# Tuning a nanobody against a Flavobacterium DUF4488 protein

The surface this nanobody covered was a patch of strands and neighbouring loops, part hydrophobic and part polar, on a DUF4488 domain-containing protein from Flavobacterium. All structures and binding effects described here were computed, and none was measured.

Target sequence: MKKNIPFLLLFFICSVLPPINAQSNIKNKTNLLEGIWLFKGQKTSDKPEMGFVPMNTGVLKIISSDGKFTNFTPNPYKIIIGTDGIGHIESDSIYIESVKHSVIPSLIGKDNRLIYKLRDNFLYLKFFLEKNALNQDVNIWIEEVWEKAQMPHQYFSETIK

Starting nanobody: QVQLQESGGGLVQAGGSLRLSCTVSGRTFSNDLLGWFRQAAGKGREFVAAMRWDGSSTYHTDSVKGRFTISKDSAKNTMYLQMNSLKPEDTAVYYCAHMKLLSLYGVFLPIYNWGQGTQVTVSS

Numbering runs sequentially along each chain, without an antibody scheme. Substitutions were always in the binder, and each variant was built on the best design so far, the incumbent.

## CDR3 near the target's Thr73 and Leu134

Pro110→Thr replaced a CDR3 proline that rested against the target's Thr73 and Ile80. The model suggested that it left affinity much higher than before, and it was kept. Thr110 hydrogen-bonded to the target's Pro74 backbone, while binder residues 105 and 106 gained backbone hydrogen bonds with the target's Asn132 and Ala133. Threonine can donate hydrogen bonds where proline cannot, and it probably also let the loop settle.

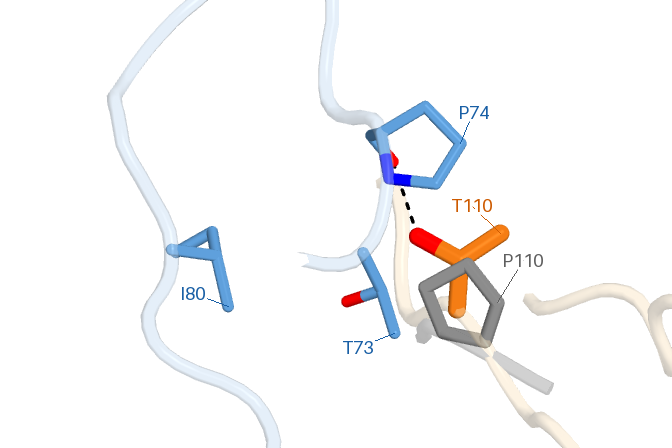
Pro110→Thr beside the target's Thr73, Pro74 and Ile80, with the old side chain gray, the new one orange and target residues blue. Dashes in these pictures mark polar contacts in a single prediction; the description keeps to bonds found in a majority of the models.

Leu109→Tyr altered a side chain lying against the target's Ile104, Ala133 and Leu134. Modelled in complex, this variant was seemingly a weaker binder. Tyr109 met the target's Val103 and Ala133 but lost Leu134, and the binder's Gly106 lost its bond to Ala133. The ring probably fitted this spot less well.

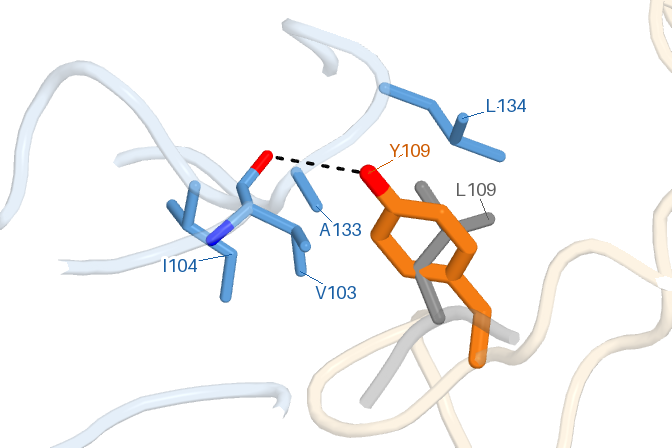
Leu109→Tyr with the target's Val103, Ile104, Ala133 and Leu134.

## CDR3 across the strands

Ser103→Asp changed a serine that touched the target's Phe39. With it in place, the binder was predicted to bind more tightly, and this became the incumbent. Asp103 hydrogen-bonded to the target's Gln42, a plausible partner for a short carboxylate, and the binder's Thr110 gained a bond to the target's Asn75.

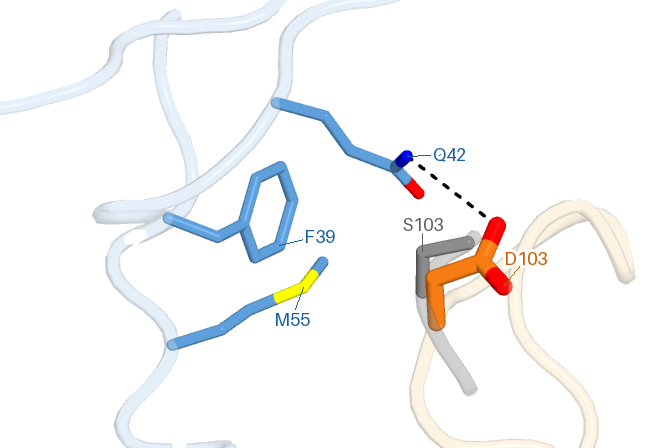
Ser103→Asp with the target's Phe39, Gln42 and Met55.

Leu104→Val shortened a residue that contacted the target's Val53 and Met55 and bonded through its backbone to Gln42. Judged against the incumbent, the predicted hold was neither firmer nor looser, so leucine stayed. Val104 made no consistent target contact, which suggested that leucine's contacts had contributed little.

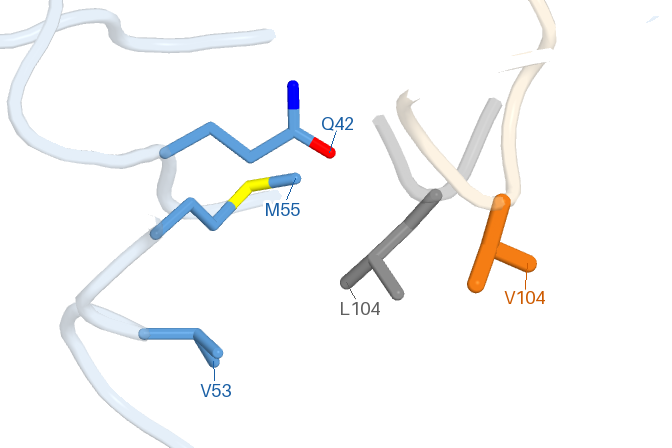
Leu104→Val with the target's Gln42, Val53 and Met55.

Leu102→Gln + Tyr112→His changed a leucine against the target's Thr57 and Thr73 and a tyrosine along its Asn75, Pro76 and Tyr77. On this prediction, the pair would make binding weaker. Gln102 reached the target's Thr57 and Val59, His112 only grazed the surface, and the binder's Thr110 lost its bonds to Pro74 and Asn75. Poorer packing by the more polar replacements was a plausible cause, though neither was tested alone.

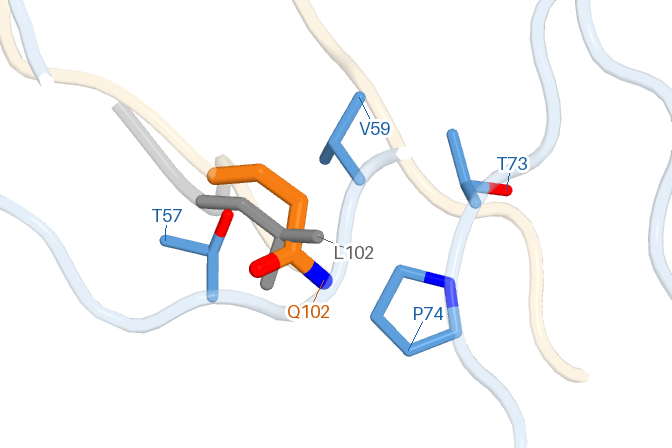
Leu102→Gln, from the double substitution, with the target's Thr57, Val59, Thr73 and Pro74.

Leu104→Pro + Tyr112→Leu revisited the leucine by the target's Gln42, Val53 and Met55, and the tyrosine along Asn75 to Tyr77. The model suggested that affinity ended up higher, and both were carried forward. Pro104 retained the Met55 contact, and Leu112 retained Asn75 and Tyr77. The contacts did not explain the gain. Proline may have stiffened the loop usefully, but neither substitution could be credited separately.

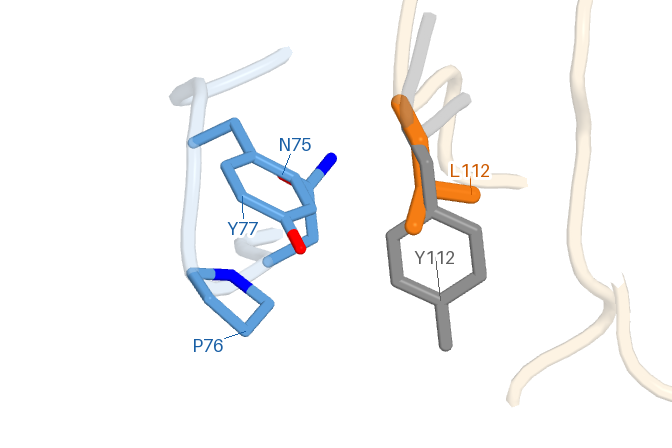
Tyr112→Leu, from the double substitution, with the target's Asn75, Pro76 and Tyr77.

Phe108→His swapped the ring nestled among the target's Phe39, Val59, Thr73 and Trp146. In the modelled complex, the variant appeared to be a weaker binder. His108 kept Val59 and Trp146 and hydrogen-bonded to the target's Glu144, but lost Phe39 and Thr73. The new bond probably could not repay the lost packing in this largely hydrophobic site.

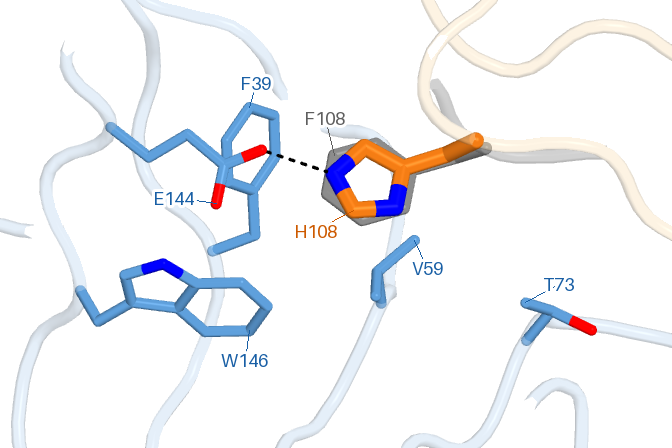
Phe108→His with the target's Phe39, Val59, Thr73, Glu144 and Trp146.

Asp103→Leu replaced an aspartate that by then only brushed the target's Gln42 and Met55. Once leucine was in, the binder was predicted to bind far more loosely. No reliable binding arrangement emerged, so there were no new contacts to read. Since serine had also been tolerated, the loop may have needed a small polar residue here.

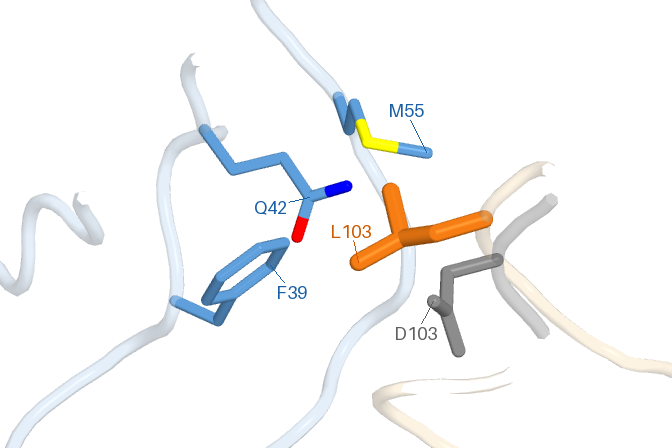
Asp103→Leu with the target's Phe39, Gln42 and Met55.

## The Leu134 loop and the flanks of CDR3

Leu33→Val trimmed a CDR1 residue in contact with the target's Leu134. Compared with the incumbent, its computed grip was much looser. Val33 still touched Leu134, but the binder's framework Phe47 no longer did, and its His60 and Asp62 lost hydrogen bonds to the target's Asn135. The shorter side chain may have shifted how that whole target loop was seated.

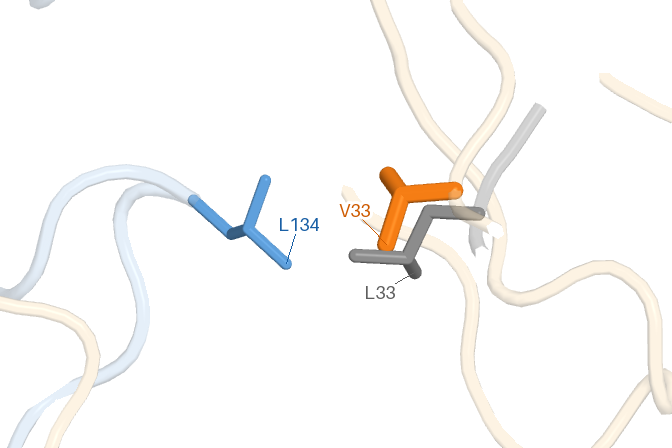
Leu33→Val with the target's Leu134.

Leu112→Pro changed the leucine resting on the target's Asn75 and Tyr77. By this prediction, it would make binding far weaker. The model could not place the variant with confidence. Proline's restricted backbone may have distorted the neighbouring stretch of CDR3 that ran along the target.

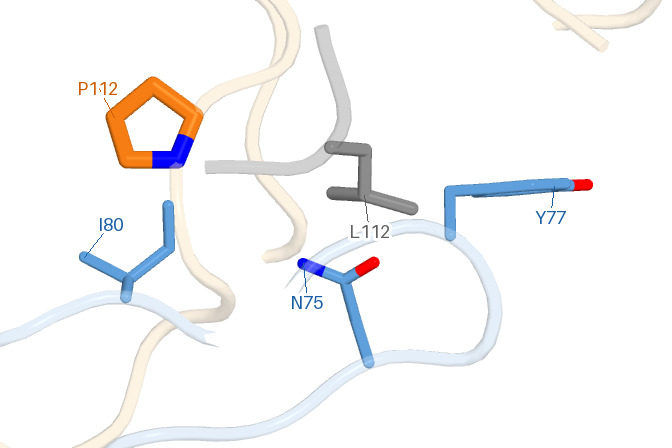
Leu112→Pro, with the variant laid onto the earlier design's pose, beside the target's Asn75, Tyr77 and Ile80.

Leu101→Ile + Asn113→Tyr altered a leucine against the target's Leu134 and an asparagine that hardly reached its Lys78. The model suggested that the pair left affinity much lower. Tyr113 settled against Lys78, but Ile101 only skimmed Leu134, and the binder's Gly106 and Leu109 lost backbone bonds to the target's Ala133 and Thr73. CDR3 had apparently shifted, and either substitution could have been responsible.

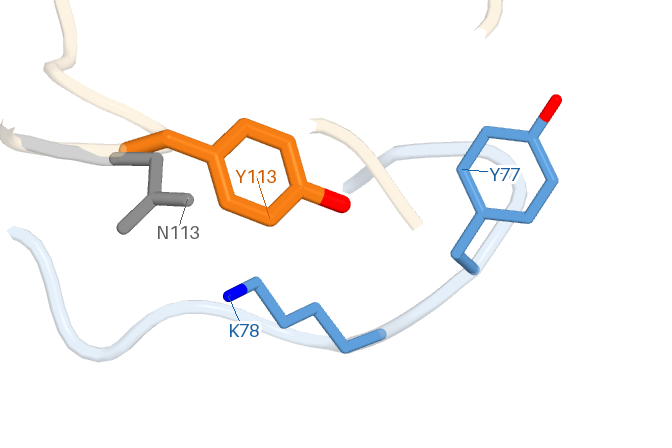
Asn113→Tyr, from the double substitution, with the old binder laid onto the new pose, beside the target's Tyr77 and Lys78.

Asp103→Gln + Gly106→Glu changed the aspartate at the fringe of the target's Gln42 and Met55, and a glycine bonded backbone to backbone with its Ala133. Modelled with the target, this variant seemed a far weaker binder and had no dependable docked position. Glutamine may have been too long, or glutamate may have crowded a spot suited to glycine; the two effects could not be separated.

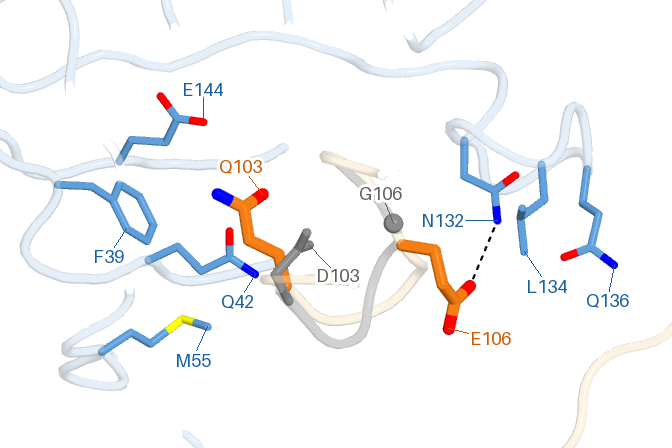
Asp103→Gln + Gly106→Glu with the target's Phe39, Gln42, Met55, Asn132, Leu134, Gln136 and Glu144.

Tyr59→Leu removed a CDR2 ring lying against the target's Leu134 and Gln136. With this substitution, the binder was expected to bind much more loosely. Leu59 touched Leu134 and Asn135 instead, and the binder's His60 and Asp62 lost their bonds to Asn135. The broad ring had probably helped position the target loop against the framework.

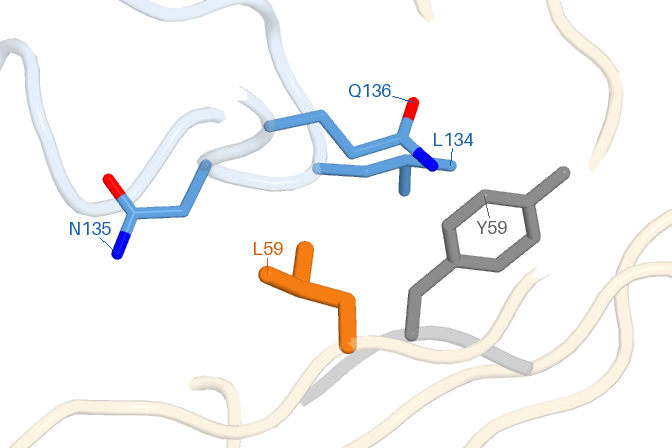
Tyr59→Leu with the target's Leu134, Asn135 and Gln136.

Leu109→Val shortened a residue that contacted the target's Ala133 and Leu134 and bonded through its backbone to Thr73. Set against the incumbent, the predicted hold was far looser. Val109 kept only Ala133, and the binder's Phe108 and Thr110 lost interactions with Thr73. Both tyrosine and valine had given up Leu134, suggesting that leucine's particular shape mattered.

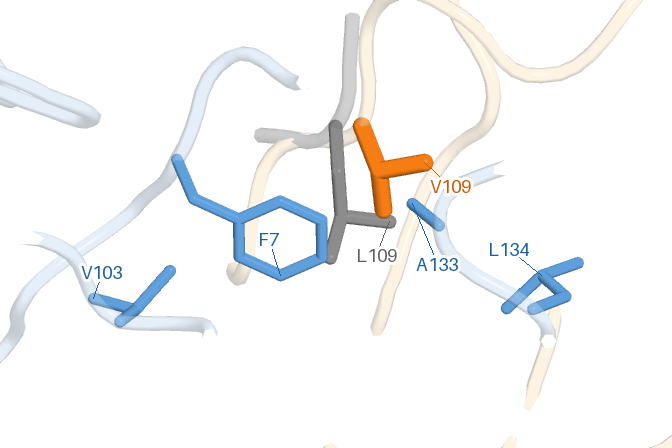
Leu109→Val with the target's Val103, Ala133 and Leu134.

## The edge at Thr44 and Asp46

Tyr105→Leu replaced a tyrosine that hydrogen-bonded to the target's Thr44 and Asp46, leaned on Ile140 and made a backbone bond to Asn132. On this prediction, binding would be weaker. Leu105 kept the backbone bond and touched the target's Thr44, Ile140 and Ile142, but lost the side-chain hydrogen bonds. Hydrophobic contact alone apparently could not replace the hydroxyl.

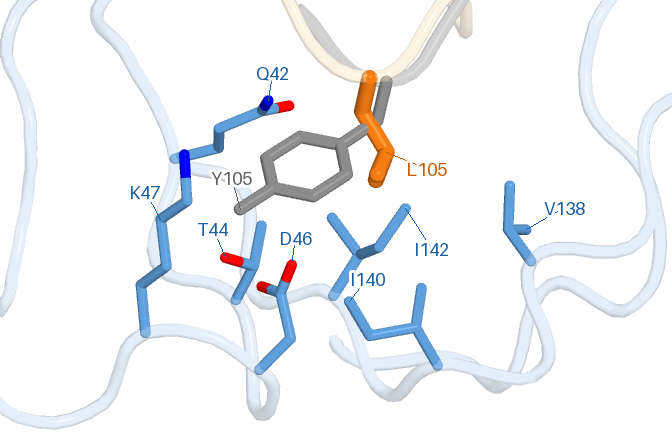
Tyr105→Leu with the target's Thr44, Asp46, Ile140 and Ile142.

## What the predictions favor

The best design carried Ser103→Asp + Leu104→Pro + Pro110→Thr + Tyr112→Leu. It was predicted to bind far better than the starting nanobody, with a confidently modelled interface.

Final nanobody: QVQLQESGGGLVQAGGSLRLSCTVSGRTFSNDLLGWFRQAAGKGREFVAAMRWDGSSTYHTDSVKGRFTISKDSAKNTMYLQMNSLKPEDTAVYYCAHMKLLDPYGVFLTILNWGQGTQVTVSS

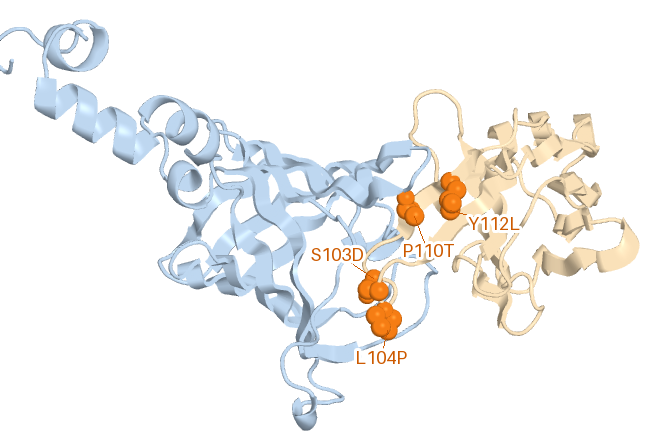
The whole final complex, with the target pale blue, the binder pale orange and side chains that differ from the start as orange spheres.

The predictions favored a binder that surrounded the target's Leu134 with Leu33, Phe47, Tyr59, Leu101 and Leu109, while its His60 and Asp62 bonded to the target's Asn135. Across the strands, they favored a hydrophobic ring at binder position 108, a tyrosine at 105 for the target's Thr44 and Asp46, and a threonine at 110 to hydrogen-bond along the target's Thr73 to Asn75.

Binder position 103 did best with a short polar side chain, particularly aspartate, whereas 104 was more forgiving. Pro104 and Leu112 were supported only as a pair, and the case for keeping Leu101, Leu102 and Gly106 also rested on double substitutions. The predictions argued against valine at 33 or 109, tyrosine at 109, histidine at 108, leucine at 59, 103 or 105, and proline at 110 or 112.